Side-chain changes in a minibinder against a zinc ribbon domain-containing protein

The target was a zinc ribbon domain-containing protein, or possibly one domain of it: MNKYEEAFNVIETILHLMCGEEREDNYKPSHDEMVNSMEDFKELVERSTPQKLLYNGEYVSFCNCPNCKKVVPIHGNYCPRCSQALDWRVEND

The starting binder was a 72-residue minibinder: QLVSKAEVRAEIAAIAAEFGNPGAMKDVVEELMYVMEMLGKVSSGERRRYYRRGKALSVLMRALMKAAAAQQ

The site on the target was mostly helical. It offered a hydrophobic surface that included F8, I11, I14, L15, M18, M38, F41, L44 and V45, along with the polar residues E5, N9 and E12 and, in loops, E21 and Y78. The binder met this surface with its second and third helices.

Every structure and outcome described here came from a model's prediction, not from an experiment. Each candidate was made from the current lead, at first the starting binder, and compared with it.

In the computational screen, A68→Q was predicted to leave binding about the same. The alanine, in the binder's third helix, rested against target Y78, whereas the longer glutamine only grazed target S48 and Y78. The added length apparently supplied no useful packing, and the change was not kept.

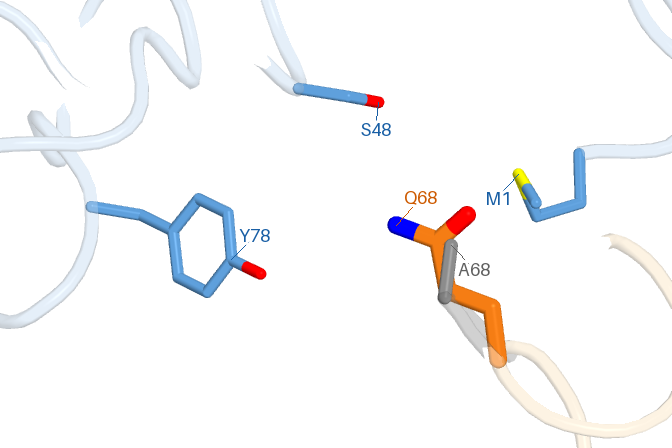
A68→Q near target M1, S48 and Y78, with the old side chain in gray, the new one in orange and target residues in blue. Only one of the repeated predictions is pictured each time, with dashes for its possible hydrogen bonds; the text follows the consensus of the predictions, so the two can differ.

For Q71→N, the predicted binding was essentially unchanged relative to the current lead. Shortening this third-helix amide by one carbon removed its contact with target Y78, and elsewhere binder Y51 stopped packing against target H16. Both contacts seemed dispensable in this setting. The starting binder remained the lead.

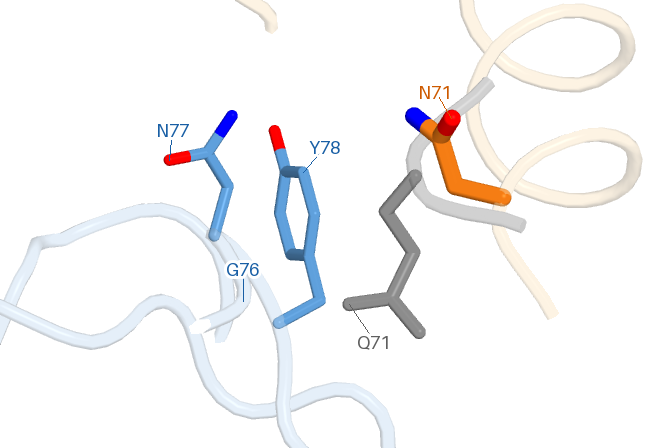
Q71→N beside target G76, N77 and Y78.

With L39→P, the binder was expected to bind less tightly. The leucine, in the second helix, had lain against target M18 and C19, and the proline candidate could not be placed reliably on the target. Proline lacks the backbone NH that a helix uses for hydrogen bonding, so it may have distorted the helix as well as removing a hydrophobic contact. L39 stayed.

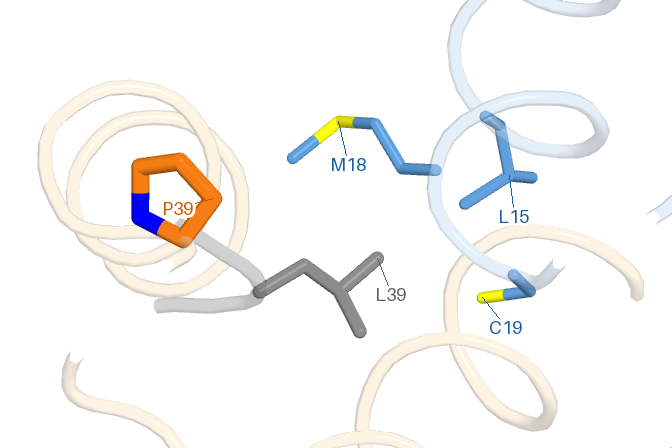
L39→P laid onto the earlier design's pose, with target L15, M18 and C19.

Checked in silico, V29→G looked like an upgrade in predicted binding. The valine, in the second helix, had pressed against target F41 and V45, which the glycine hardly reached. Lost contact does not by itself explain a gain, particularly as glycine tends to destabilize helices. One possibility is that the branched valine crowded the interface, and that removing it let neighboring side chains settle. This candidate became the current lead.

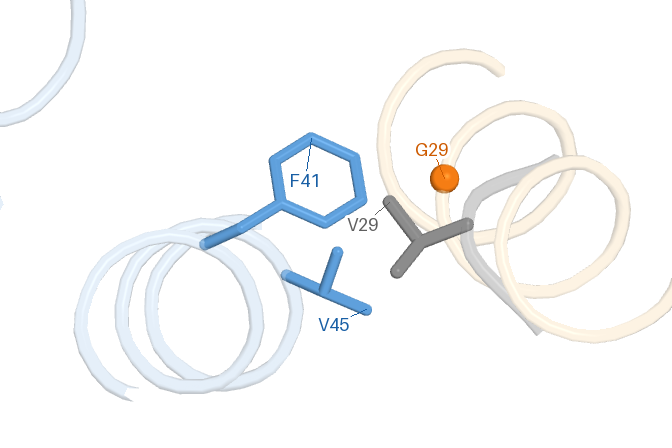
V29→G opposite target F41 and V45.

The screen predicted that M25→Y would weaken binding. In the second helix, the methionine touched target L44 and S48, while the tyrosine kept S48 and exchanged L44 for Y78. Farther away, binder M33 lost target M38, binder M36 lost target I11, and binder S58 traded a hydrogen bond to target E12 for packing against target F8 and E12. The rigid ring may have nudged the binder out of its fit, and the change was dropped.

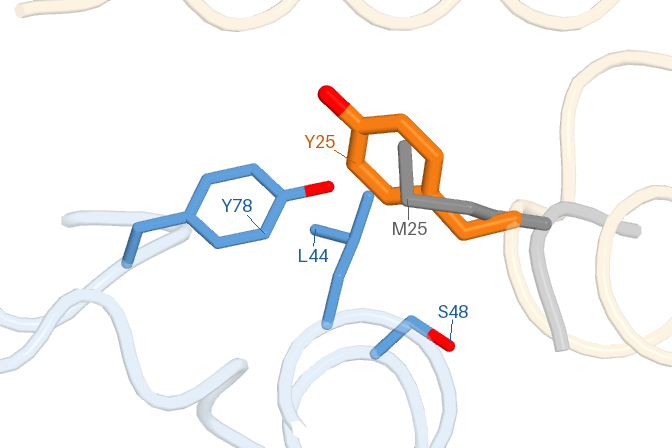
M25→Y with target L44, S48 and Y78.

For R62→L, the computed call was much weaker binding than the current lead. From the third helix, the arginine lay against target F8 and E12, hydrogen-bonded to target N9 and formed a salt bridge with E12. The leucine candidate had no dependable bound arrangement. Leucine can mimic the hydrocarbon part of arginine but not its charged tip, which probably accounted for the loss. R62 was retained.

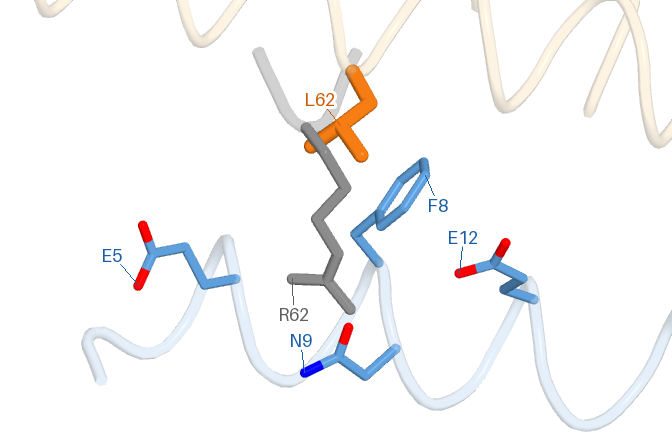
R62→L among target E5, F8, N9 and E12.

With M33→E, the binder was expected to bind far less tightly. In the current lead, this second-helix methionine nestled among target M38, F41, K42 and V45. With glutamate there, the model could not settle on a complex. Although target K42 offered an opposite charge, the surroundings were mostly nonpolar, and burying a carboxylate likely cost more than any pairing could repay. The lead kept M33.

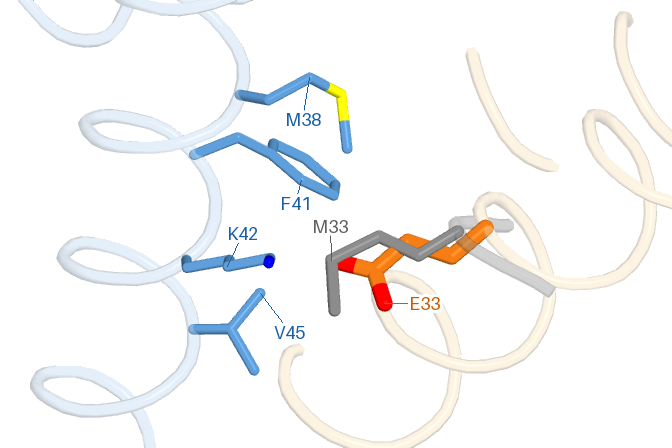
M33→E facing target M38, F41, K42 and V45.

An in silico check of L2→V suggested a wash for predicted binding. The leucine, in the loop at the binder's N-terminus, leaned on target E21, and the shorter valine found no lasting partner. That contact appeared to be worth little, and the lead stayed as it was.

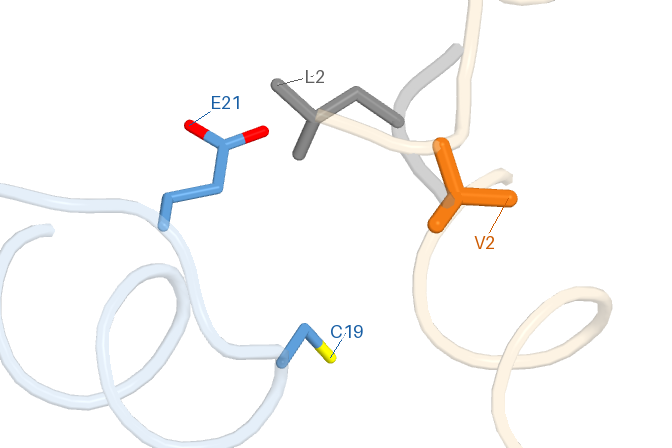
L2→V near target C19 and E21.

In the screen, R62→F was predicted to weaken binding severely. An aromatic ring might in principle suit target F8, but it could not replace the arginine's hydrogen bond to target N9 or its salt bridge with target E12, and no trustworthy pose emerged. Together with the leucine result, this suggested that hydrophobic bulk was not enough at this position. The candidate was set aside.

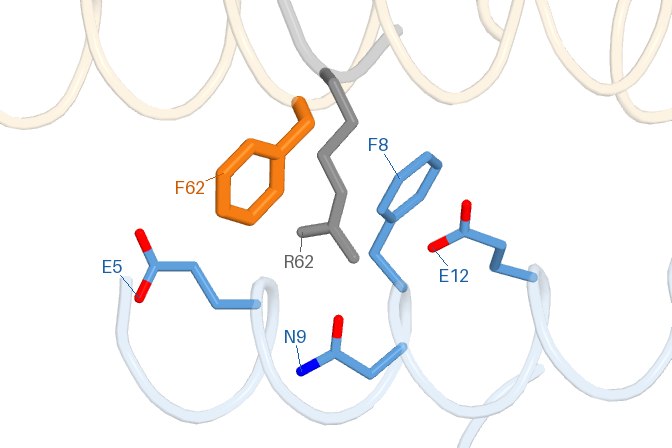
R62→F with target E5, F8, N9 and E12.

For L2→E combined with L39→P, predicted binding was far weaker than in the current lead. Binder L2 had touched target E21 and binder L39 had touched target M18 and C19, but the new contacts could not be read because the placement was uncertain. The proline had already been unfavorable alone, and the glutamate may have added repulsion from target E21, though its share was not isolated. Neither change was kept.

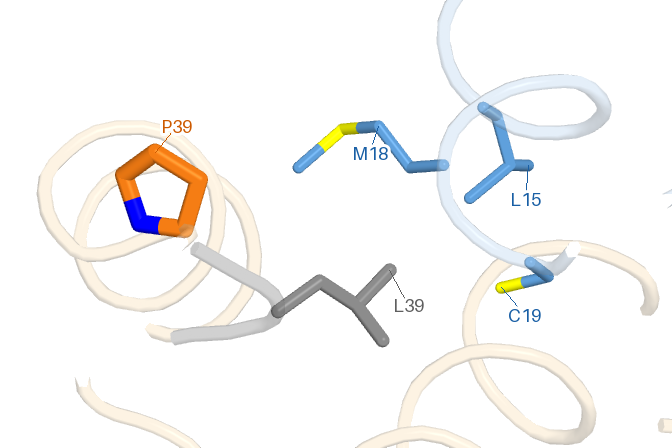
L39→P in the two-change candidate, laid onto the earlier design's pose beside target L15, M18 and C19.

With A68→Q and A69→K together, the binder was expected to bind more tightly. In the third helix, Q68 rested against target Y78 as the alanine had. Position 69 previously had no steady partner, and its lysine now formed a salt bridge with target E5. Since A68→Q alone had been neutral in an earlier lead, the new charge pair was the likelier source of the gain, although A69→K was never tested by itself. Both changes entered the current lead.

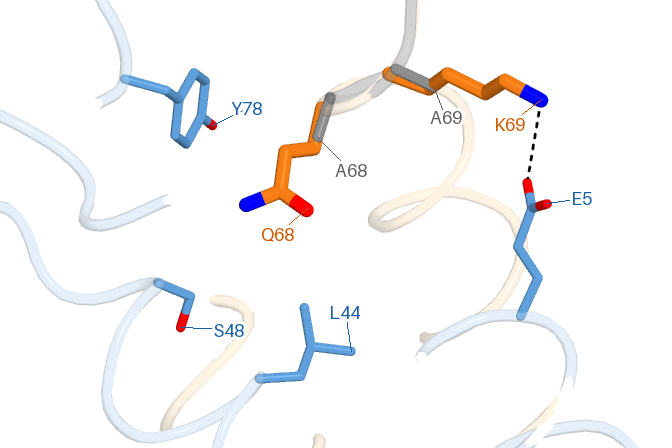
A68→Q and A69→K with target E5, L44, S48 and Y78.

Checked in silico, Q1→N made little difference to predicted binding. The binder's first residue had only brushed target C19 and G20, and the shorter asparagine made no consistent contact. Chain ends are often mobile, so there was probably little to lose. Q1 stayed.

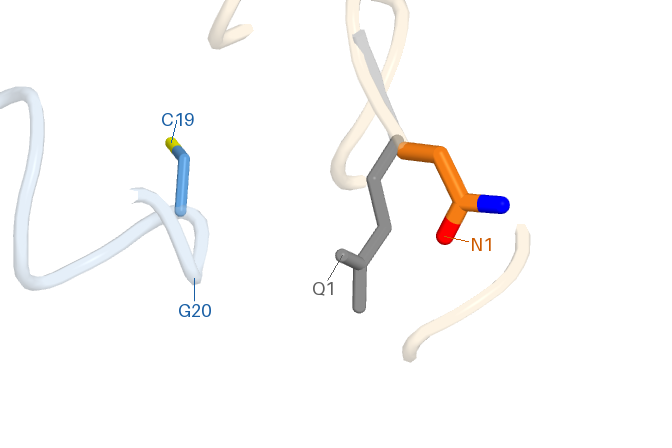
Q1→N near target C19 and G20.

The screen predicted that Y51→R would strengthen binding. This third-helix tyrosine had contacted target L15, H16, C19 and E21, with hydrogen bonds to H16 and E21. The arginine kept only C19 of these and donated a hydrogen bond to the backbone of target M18. Meanwhile, binder L2 gained target G20, and binder K55 took up a contact with target C19 as binder L39 lost one.

A backbone carbonyl is a good acceptor for arginine's long, flexible side chain, and added positive charge may also have suited the neighborhood of target E21. Those advantages plausibly outweighed the broader contact of the ring. This candidate became the current lead.

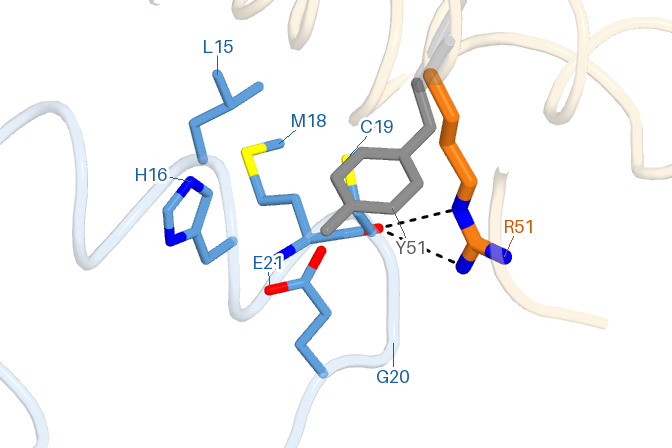
Y51→R among target L15, H16, M18, C19, G20 and E21.

For M36→L, the computed binding was about level with the current lead. The second-helix methionine spanned target I11, I14 and L15, whereas the shorter, branched leucine held only L15. Keeping a hydrophobic residue of similar volume may have been sufficient, but it brought no advantage and M36 remained.

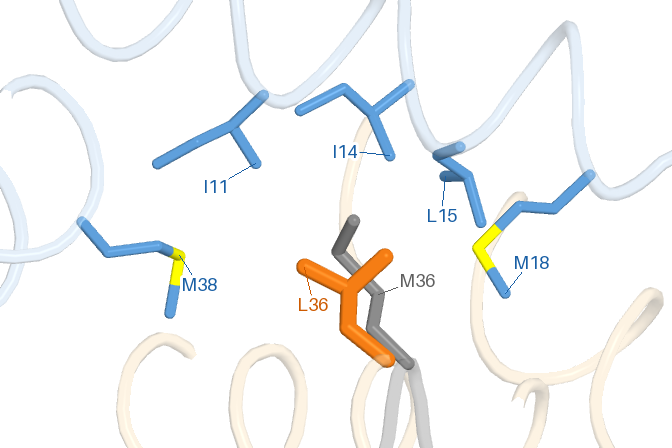
M36→L opposite target I11, I14, L15, M18 and M38.

With Q71→M, the binder was expected to bind much less tightly. Both side chains lay against target Y78. Elsewhere, binder K26 gained a contact with target T49, and binder L2 lost target G20 and E21. These differences did not readily explain so large a drop, especially as asparagine had given up Y78 without penalty. The lead kept Q71.

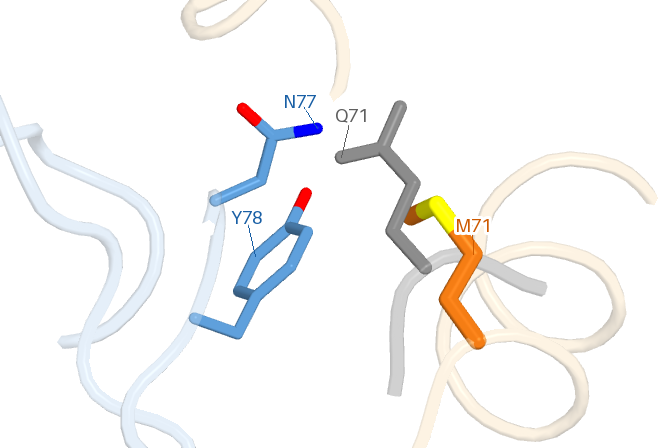
Q71→M beside target N77 and Y78.

Checked in silico, G29→K with M65→R looked like a major downgrade in predicted binding. Binder G29 had sat just within reach of target F41 and V45, while M65, in the third helix, had fitted against target Y4, E5, F8 and L44. The candidate yielded no reliable complex. Each change put a long, charged side chain against largely hydrophobic surface, so either or both could have been responsible. Neither was carried forward.

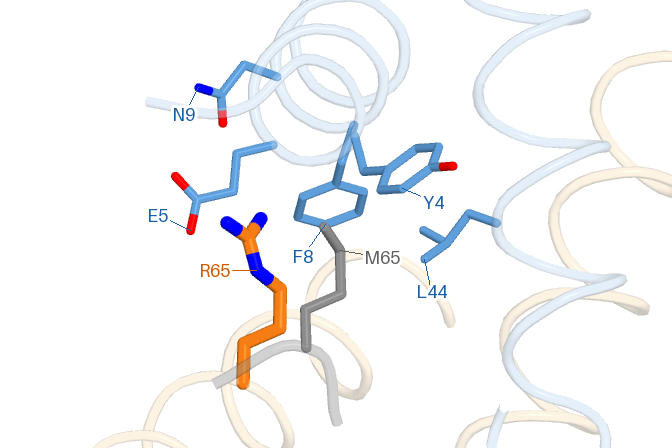
M65→R with target Y4, E5, F8, N9 and L44.

In the screen, L2→Y with K69→G was predicted to weaken binding. The tyrosine lost the leucine's contacts with target G20 and E21, and the glycine gave up the salt bridge with target E5, although binder S58 gained a hydrogen bond to target E12. Because position 2 had tolerated valine, the missing lysine, or glycine's flexibility within a helix, seemed the likelier cause, but the two changes were not separated. The lead was unaltered.

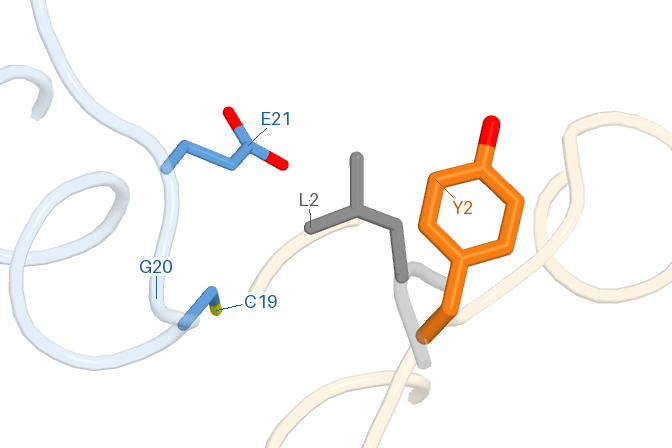
L2→Y near target C19, G20 and E21.

For R62→V with Q68→I, the prediction was far weaker binding than the current lead. Binder R62 had engaged target F8, N9 and E12, and binder Q68 had rested on target Y78. After the changes, the binder's position was uncertain. The result matched the earlier replacements of R62 by nonpolar residues, though a contribution from the isoleucine could not be excluded. Both changes were rejected.

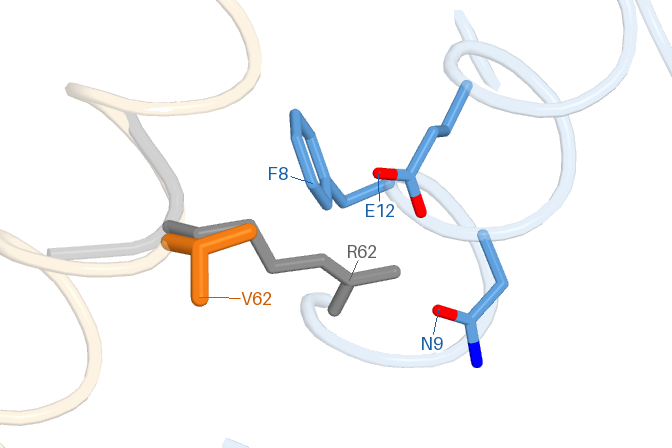
R62→V facing target F8, N9 and E12.

The best design of the series carried V29→G, Y51→R, A68→Q and A69→K. Its interface was modelled with confidence, and its predicted binding was far better than that of the starting binder.

Its sequence was: QLVSKAEVRAEIAAIAAEFGNPGAMKDVGEELMYVMEMLGKVSSGERRRYRRRGKALSVLMRALMKAQKAQQ

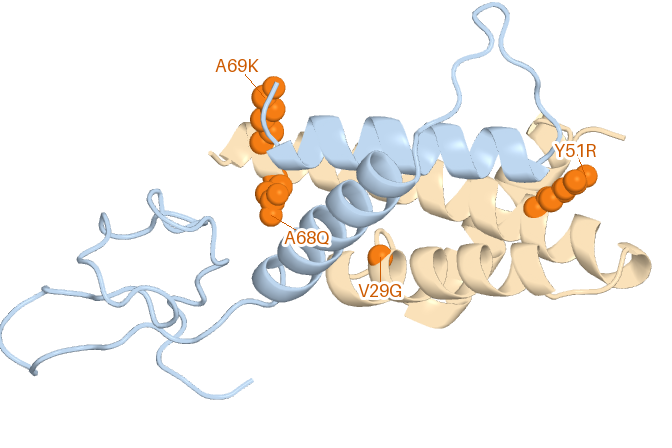
The whole final complex, with the target in pale blue, the binder in pale orange and the side chains that differ from the start as orange spheres.

Against this target, the predictions favored a hydrophobic center. Binder L32 and M61 covered target F8 and F41, binder M33 sat among target M38, F41, K42 and V45, and binder M65 reached target Y4, E5, F8 and L44. Binder M25, M36 and L39 extended that surface. Methionine was preferred to tyrosine at 25, methionine and leucine served about equally at 36, and glycine was preferred to valine at 29. Binder L32 and M61 were never varied, so their importance rested on the modelled contacts alone.

Around that center, the predictions favored positively charged binder side chains with specific partners. The clearest was R62, paired with target N9 and E12. Binder R51 reached the backbone of target M18, binder K69 paired with target E5, and binder K55, also never varied, formed a salt bridge with target E21. Near target Y78, alanine or glutamine suited binder position 68 and an amide suited 71, while conservative changes at positions 1 and 2 mattered little.

The predictions argued against a nonpolar residue at binder position 62, glutamate at 33, proline at 39 and methionine at 71. On the less direct evidence of paired changes, they also discouraged putting long, charged side chains at 29 and 65 or giving up the lysine at 69.